Substitutions in a nanobody directed at a DUF2267 domain-containing protein

The target is the DUF2267 domain-containing protein of Salinisphaera hydrothermalis.

Target sequence: MQTEEFVSEVARAADLSDQDEAATIAHATVETICAHLPAEQVRELASQLPREMTRAAEDGRTQTTENPAEISQDEFFQQVAIRAERDRAEIEPAVRAAITVFKRALSRGETTDIVLDAPRELDALLTA

Starting nanobody, numbered sequentially along the chain: DVQLVESGGGLVQAGGSLGLSCAASGTISKYYAMGWYRQAPGKQREMVATSLSEKYLNYADSAKGRFTISRDNAKNTVYLQMNSLKPEDTAVYYCNYRPLSPSRGRLEYWGQGTQVTVSS

Folding the sequences together gives this model.
């Protein structure tokens, strides 16, 4: 389902007028999520994401293992900020918006039975 | 553009140690990730260790407790100290450099690889 592009949805949800800023934050968010999921799950997940996010998912996949390390929510936001080259406090609302869009995109996939095997604190962030 | 120069590979007996280094030169981004990947014959390239920054390090399960990644940002150099080496660590080890800028073009650079051979 491609009624709206992922980046445009992030821009709208984060109230960002700059599409390049939304793309940067979307990429960093998806990459960081995928860097903390099992690598095989990222391969499956990538087929369910819009084409705009395929590179971000693959970037994350090359940084993870089949047994990803735990990550706190604070560390998650900090890693997204590092990847986006932004101040953590300034981008946190937009990162939360990107997470919301990410969850929505997975719900729209043709396979609605994907259950993310995220570490505990990341899982809490993704299911909230 | 960026050039990566890897060094430190070689032949070592099981239980031994090797240190790898990789220096990045050229037009280096202010913010970047570096890491080590390896590829054994007939296998896919796999992550060994990565450094998003000096703080955020990640290791493959096979490397945890035996390998240590570190980096020197002043020299744009990443290191991999490999201890307690096993024959299954035999592979070509590749350095990876990835600028974190929002560039949409080529997003990463690879070294030519250095052979690590661990004999039993």
């Amino acid at each position: 389902m491609q009624t709206e592009e992922f980046v445009s949805e992030v821009a709208r949800a984060a109230d960002l007028s700059d599409q390049d800023e939304a793309a940067t934050i979307a990429h960093a968010t998806v990459e960081t999520i995928c860097a903390h999921l099992p690598a095989e799950q990222v391969r499956e997940l990538a087929s369910q994401l819009p084409r705009e996010m395929t590179r971000a998912a693959e970037d994350g996949r090359t940084q993870t293992t089949e047994n990803p390390a735990e990550i706190s929510q604070d560390e998650f936001f900090q890693q997204v900020a590092i990847r986006a080259e932004r101040d953590r406090a300034e981008i946190e609302p937009a990162v939360r918006a990107a997470i919301t869009v990410f969850k929505r995109a997975l719900s729209r996939g043709e396979t609605t039975d994907i259950v993310l095997d995220a570490p505990r604190e990341l899982d809490a962030l993704l299911t909230a | 553009d960026v050039q990566l120069v890897e060094s430190g590979g070689g032949l070592v007996q099981a239980g031994g140690s090797l240190g790898l280094s990789c220096a990045a030169s050229g037009t280096i981004s202010k913010y970047y990730a570096m890491g080590w990947y390896r590829q054994a014959p007939g296998k896919q390239r796999e992550m060994v260790a990565t450094s998003l920054s000096e703080k955020y390090l990640n290791y493959a399960d096979s490397a945890k407790g035996r390998f240590t990644i570190s980096r020197d940002n002043a020299k744009n150099t990443v290191y991999l100290q490999m201890n307690s080496l096993k024959p299954e660590d035999t592979a070509v080890y590749y350095c990876n450099y990835r600028p974190l800028s929002p560039s949409r073009g080529r997003l990463e650079y690879w070294g030519q690889g250095t052979q690590v051979t661990v004999s039993s």

All structures and outcomes below are computed, not measured, and real binding may differ.

Our model suggests that L52F, L100R and P102V together greatly hinder recognition of the target. No reliable complex emerges, so the starting nanobody remains the current lead. Its CDR2 Leu52 rests against target Gln79, Ile82 and Arg83, and its CDR3 Leu100 against Ile82 and Glu85. A bulkier ring at 52 or a positive charge near target Arg83 may fit poorly.

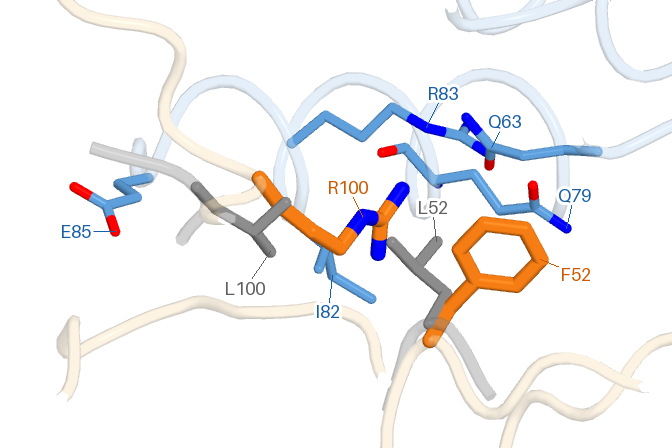
L100R and L52F overlaid on the earlier pose, with old side chains gray, new ones orange and target residues, including Gln79, Ile82 and Arg83, blue. Each close-up shows one of several predicted models, with close polar atoms joined by dashes; a bond that most other predictions lack is treated as absent in the text.

The predicted interface after S101P, R104Y and E108Q is plausibly more stable, and this design becomes the current lead. Binder Ser101 only grazes target Glu85, whereas Pro101 lies against Thr24, Ala84 and Glu85. Tyr104 reaches target Glu52 and Arg55, where arginine had no lasting contact, and position 108 stays off the interface. Binder Leu100 also gains target Arg83, and Pro102 gains His27 and Ala28, suggesting that the added proline stiffens CDR3 in a useful shape.

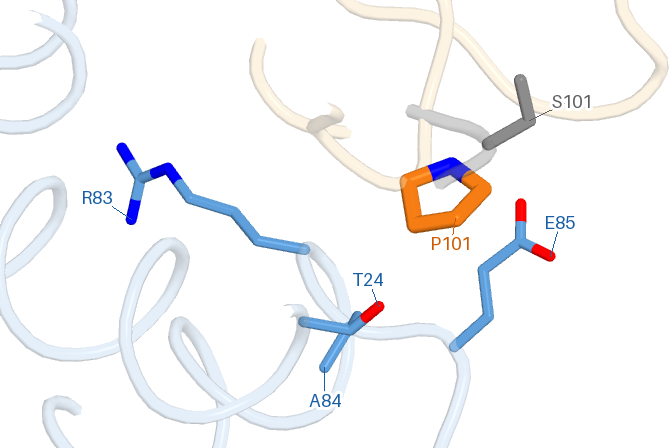
S101P beside target Thr24, Ala84 and Glu85.

Binding after S53G, Y56F and Y104N is predicted to be much weaker, with no dependable placement of the nanobody. In the lead, Tyr56 covers target Glu75, Gln78, Gln79 and Ile82, and Ser53 brushes Ile82. Glycine may loosen CDR2, while asparagine removes the ring that meets target Glu52 and Arg55, but the three effects cannot be separated.

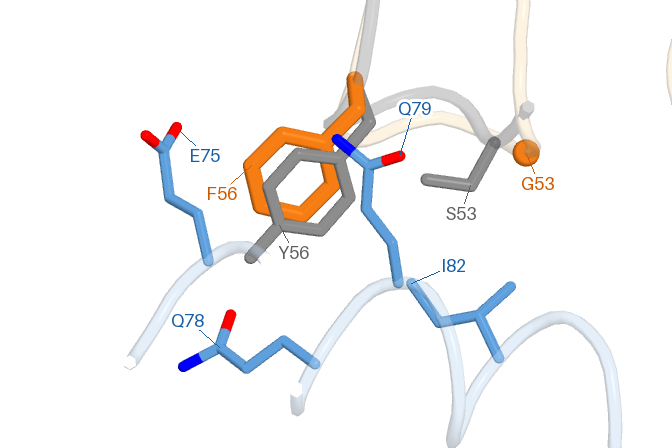
Y56F and S53G overlaid on the earlier pose near target Glu75, Gln78, Gln79 and Ile82.

The computed verdict on P101S, Y104R and L107A is that binding worsens. Restored Ser101 again only grazes target Glu85, and Arg104 leaves Glu52 and Arg55 to skim Ala23, Thr24 and His27. Binder Pro102 loses target His27, Ala28 and Arg83. Position 107 makes no lasting contact either way, so the reversal supports a role for Pro101, Tyr104 or both.

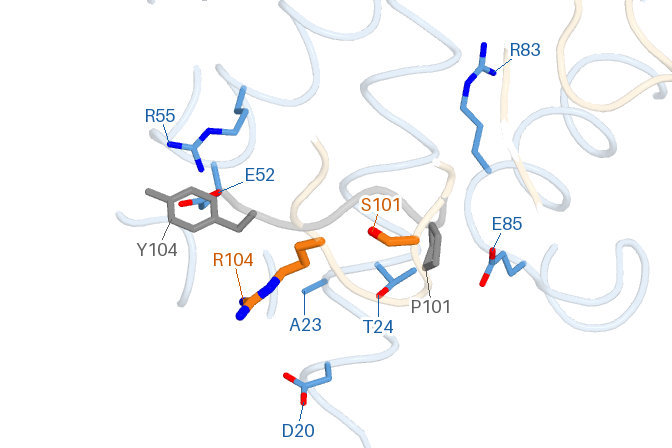
P101S and Y104R with target Thr24, Glu52, Arg55 and Glu85.

When Y31M, Y56R and R98W are applied, predicted contact with the target should weaken sharply. No convincing binding mode remains. The lead's Arg98 forms a salt bridge with target Asp59 that tryptophan cannot reproduce. The tyrosine rings against target Glu85 and the Glu75–Ile82 helical stretch also give way to flexible chains.

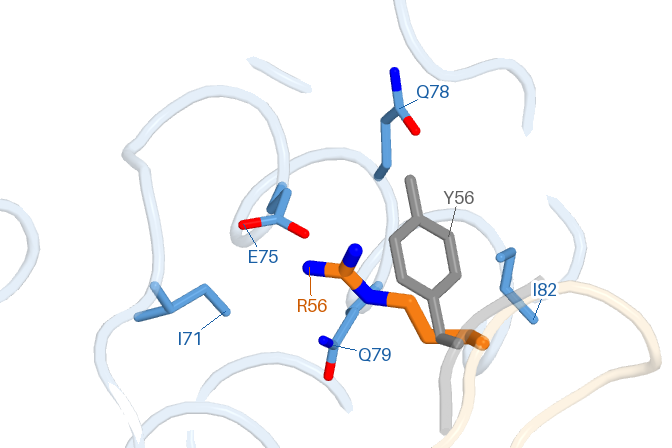
Y56R overlaid on the earlier pose near target Glu75, Gln78 and Ile82.

Our model suggests that L52F, Y56G and Y104H strongly hinder recognition, leaving the complex uncertain. Gly56 has no side chain to lay on the target helix, and Phe52 may crowd target Gln79, Ile82 and Arg83. His104 also offers target Glu52 and Arg55 a smaller ring.

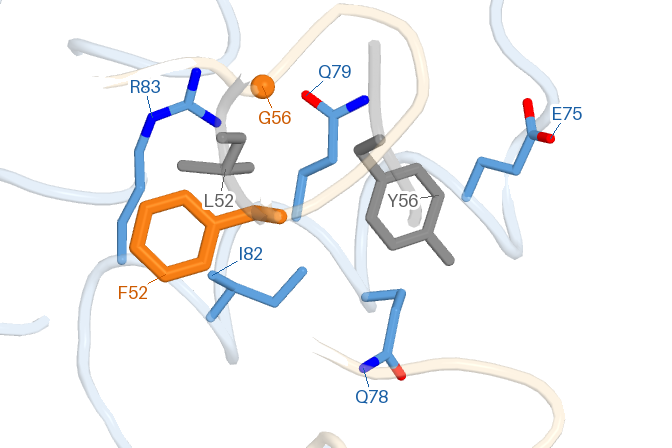
L52F and Y56G with target Gln78, Gln79, Ile82 and Arg83.

The modelled interface after S53T, R98S and L100Y is plausibly far less stable, and no trustworthy arrangement is found. Ser98 is too short and lacks the charge to bridge to target Asp59. Thr53 adds a branch near target Ile82, and Tyr100 enlarges the side chain at Arg83. Any of these could contribute.

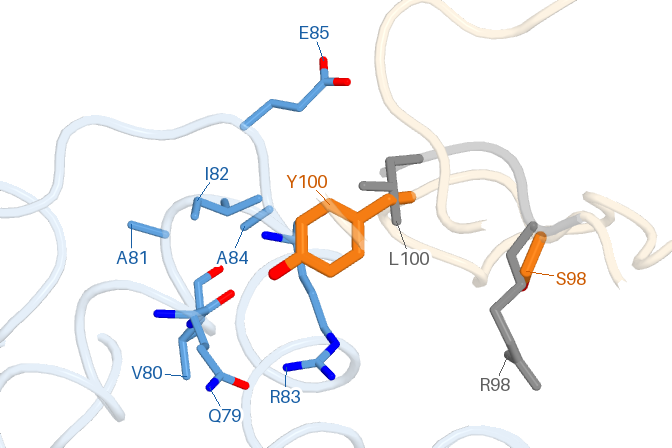
L100Y and R98S overlaid on the earlier pose near target Ile82, Arg83 and Glu85.

Binding after Y31D, Y56L and L100Y is expected to be much stronger, making this design the current lead. Where Leu100 simply touched target Arg83, Tyr100 packs against and hydrogen-bonds to both Glu31 and Arg83, as suits a ring whose hydroxyl can donate and accept. In CDR1, Asp31 keeps target Glu85, adds Ile82 and makes a backbone hydrogen bond to Glu85 despite their like charges. Neighbouring Lys30 now meets Glu85 and may offset the repulsion. Leu56 retains only target Glu75 and Gln78, and Pro102 loses Arg83. No substitution can take sole credit, but Tyr100 evidently fits here, so the preceding loss may reflect R98S, S53T or the different surroundings.

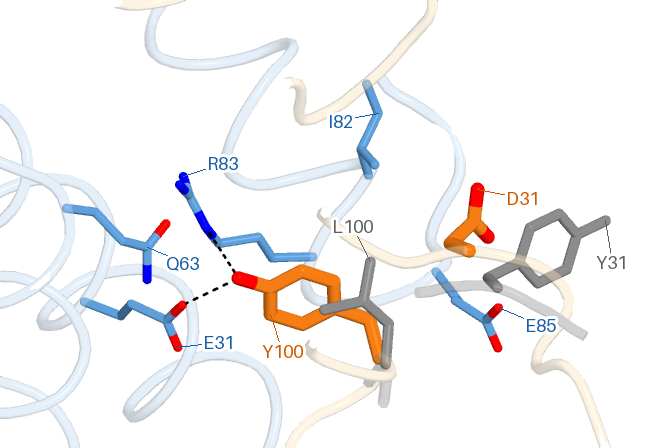
L100Y and Y31D with target Glu31, Ile82, Arg83 and Glu85.

Predicted binding with N58E, Y59M and P102F is greatly worsened, and the nanobody adopts a different pose. Binder Asn58 had hydrogen-bonded to the backbone of target Gln63, and Pro102 had rested on His27. Now Glu58 pairs with target Arg108 and Thr111, Met59 grazes Arg108, and Phe102 meets Leu116 and Asp117. These contacts apparently do not compensate for the original site.

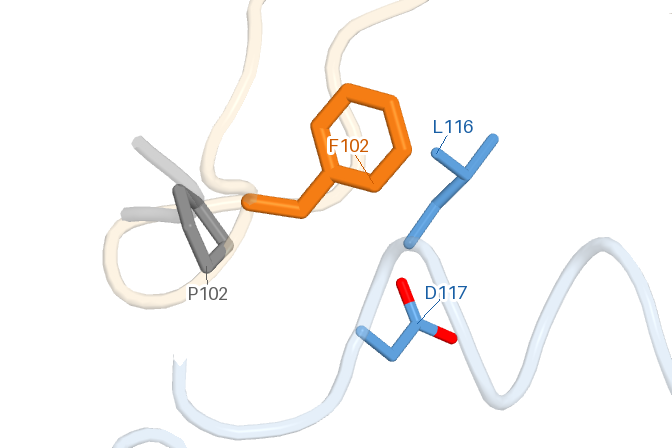
P102F with target Leu116 and Asp117, the earlier binder overlaid on the new pose.

With N58T, P102I and Y104F applied, contact is expected to weaken considerably. Thr58 loses the hydrogen bond to target Gln63 and only skims Gln79, while binder Lys30 and Asp31 give up their contact and backbone bond, respectively, with target Glu85. There are gains: Ile102 keeps target His27 and adds packing and a backbone bond with Arg83, Phe104 rests on Glu52, and Arg98 bridges to Glu31. The lost polar anchors seem to matter more.

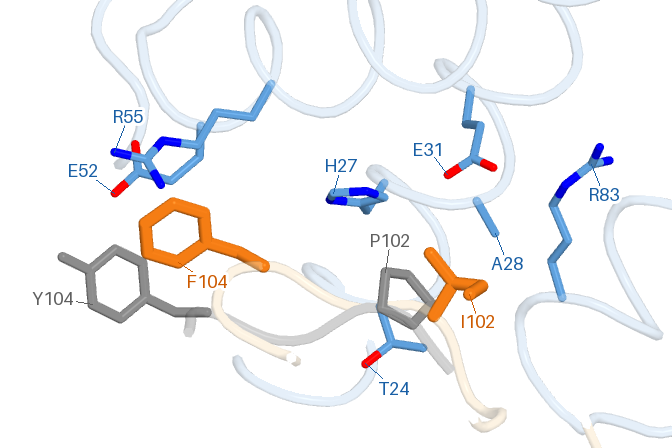
P102I and Y104F with target His27, Glu52 and Arg83.

Our model suggests that L56I, Y100H and P101V severely hinder recognition, with no reliable complex. Histidine is probably too short to link target Glu31 and Arg83 as tyrosine does. Valine lacks the ring constraint of Pro101, which sits on target Ala84 and Glu85, and Ile56 moves a branch closer to the backbone.

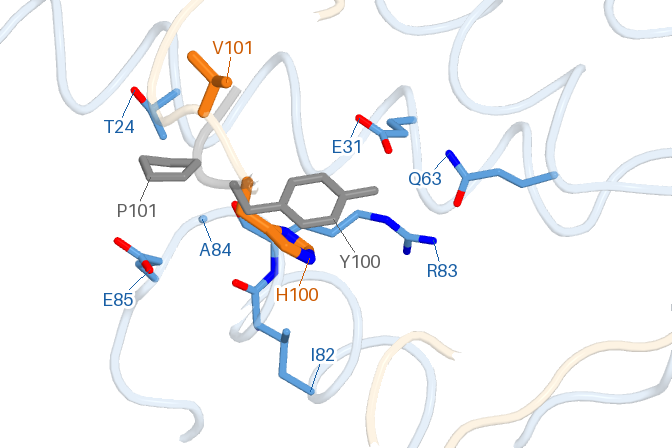
Y100H and P101V overlaid on the earlier pose near target Glu31, Arg83, Ala84 and Glu85.

The predicted interface after L52W, Y100R and P101R is plausibly much less stable, and the nanobody's position is uncertain. Two arginines near target Arg83 may be repelled, and they replace both the hydrogen-bonding tyrosine and a rigid proline. Trp52 may be too large for the leucine's place on the target helix.

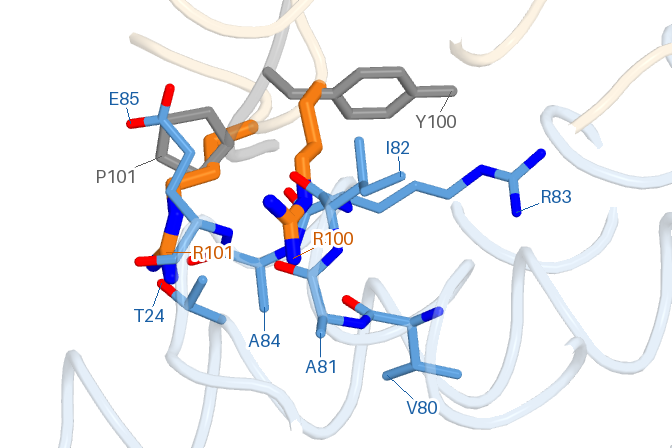
Y100R and P101R overlaid on the earlier pose near target Arg83, Ala84 and Glu85.

Binding after L56A, R98H and P102N is computed to be far weaker, without a credible binding mode. The lead's Arg98 bridges to target Asp59, hydrogen-bonds to Thr62 and lies against Gln63, which the shorter, mostly neutral histidine is unlikely to match. Ala56 offers target Glu75 and Gln78 less surface, and Asn102 removes the proline at target His27.

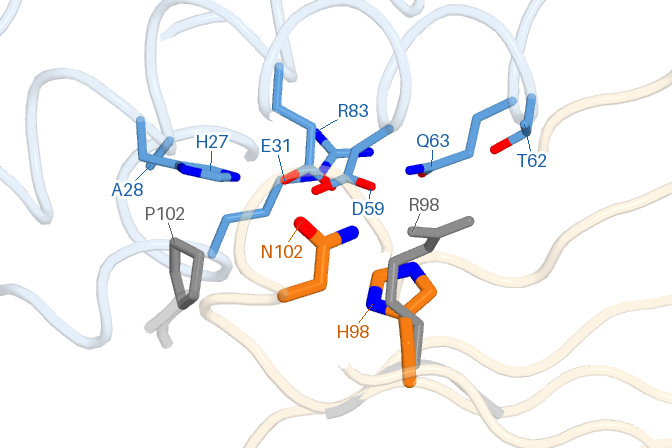
P102N and R98H overlaid on the earlier pose near target His27, Asp59 and Thr62.

For D31M, L56K and Y104R, the modelled verdict is a steep worsening of binding, with no dependable complex. Met31 changes the side chain at target Ile82 and Glu85, and Lys56 could in principle pair with target Glu75. Tyr104 now only brushes target Glu52 and Arg55. The contacts do not clearly explain so large a loss.

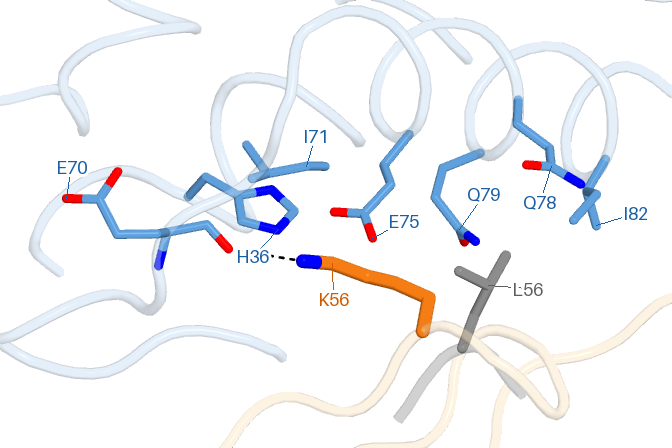
L56K with target Glu75, Gln78 and Ile82.

When R98G, Y104L and G105D are applied, predicted contact should fall away markedly, and no convincing arrangement results. Gly98 cannot supply the arginine's interactions with target Asp59, Thr62 and Gln63. Binder positions 104 and 105 only skim the target near Arg55, although replacing Gly105 could also restrict the loop.

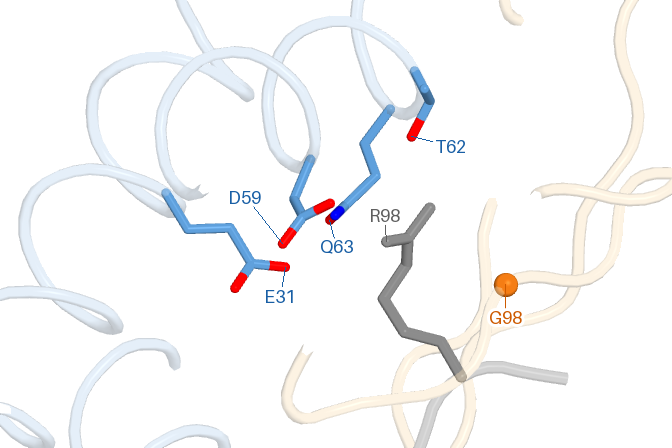
R98G with target Asp59, Thr62 and Gln63.

Our model suggests that D31E, Y59F and R98K greatly hinder recognition, leaving no trustworthy complex although all three are conservative. Lysine keeps the charge but not the branched guanidinium group that may let Arg98 engage target Asp59 and Thr62 together. A longer acid at binder position 31 may sit less comfortably by target Glu85. Binder Tyr59 only grazes target Thr65.

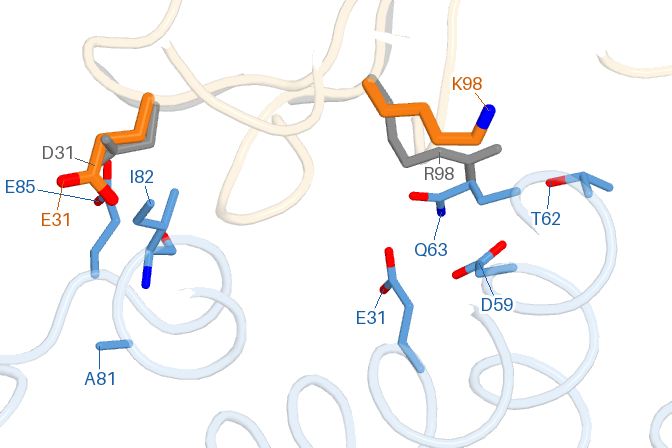
R98K and D31E overlaid on the earlier pose near target Asp59, Thr62 and Glu85.

The best design overall carries Y31D, Y56L, L100Y, S101P, R104Y and E108Q, and is predicted to bind far better than the start, with a confidently modelled interface.

Final sequence: DVQLVESGGGLVQAGGSLGLSCAASGTISKDYAMGWYRQAPGKQREMVATSLSEKLLNYADSAKGRFTISRDNAKNTVYLQMNSLKPEDTAVYYCNYRPYPPSYGRLQYWGQGTQVTVSS

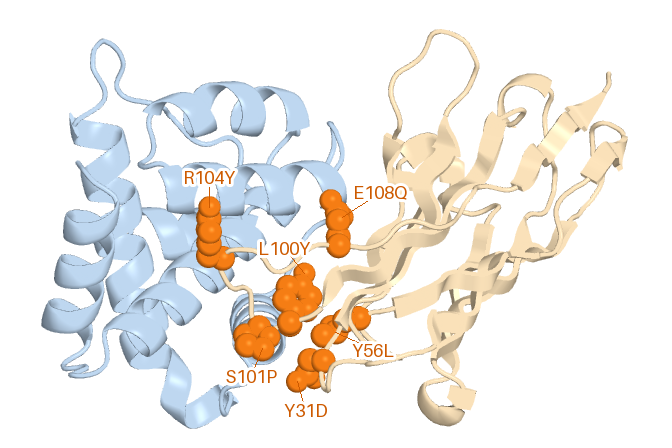
The final complex, with the target pale blue, the binder pale orange and side chains that differ from the start as orange spheres.

For this target, the predictions favor a CDR3 with arginine at 98 for target Asp59 and Thr62, tyrosine at 100 between target Glu31 and Arg83, and prolines at 101 and 102 against target Ala84, Glu85 and His27. They favor leucines at 52 and 56 along the target's Glu75–Arg83 helix, and Lys30 with Asp31 at target Glu85. Binder Tyr37, Met47, Asn58 and Asp61 hold target Thr62 to Asn67, with hydrogen bonds from all but the methionine. The predictions disfavor replacing Arg98, Asn58 or either proline, placing aromatic bulk at 52, or putting arginine at 100, although each of these was tested only alongside other substitutions.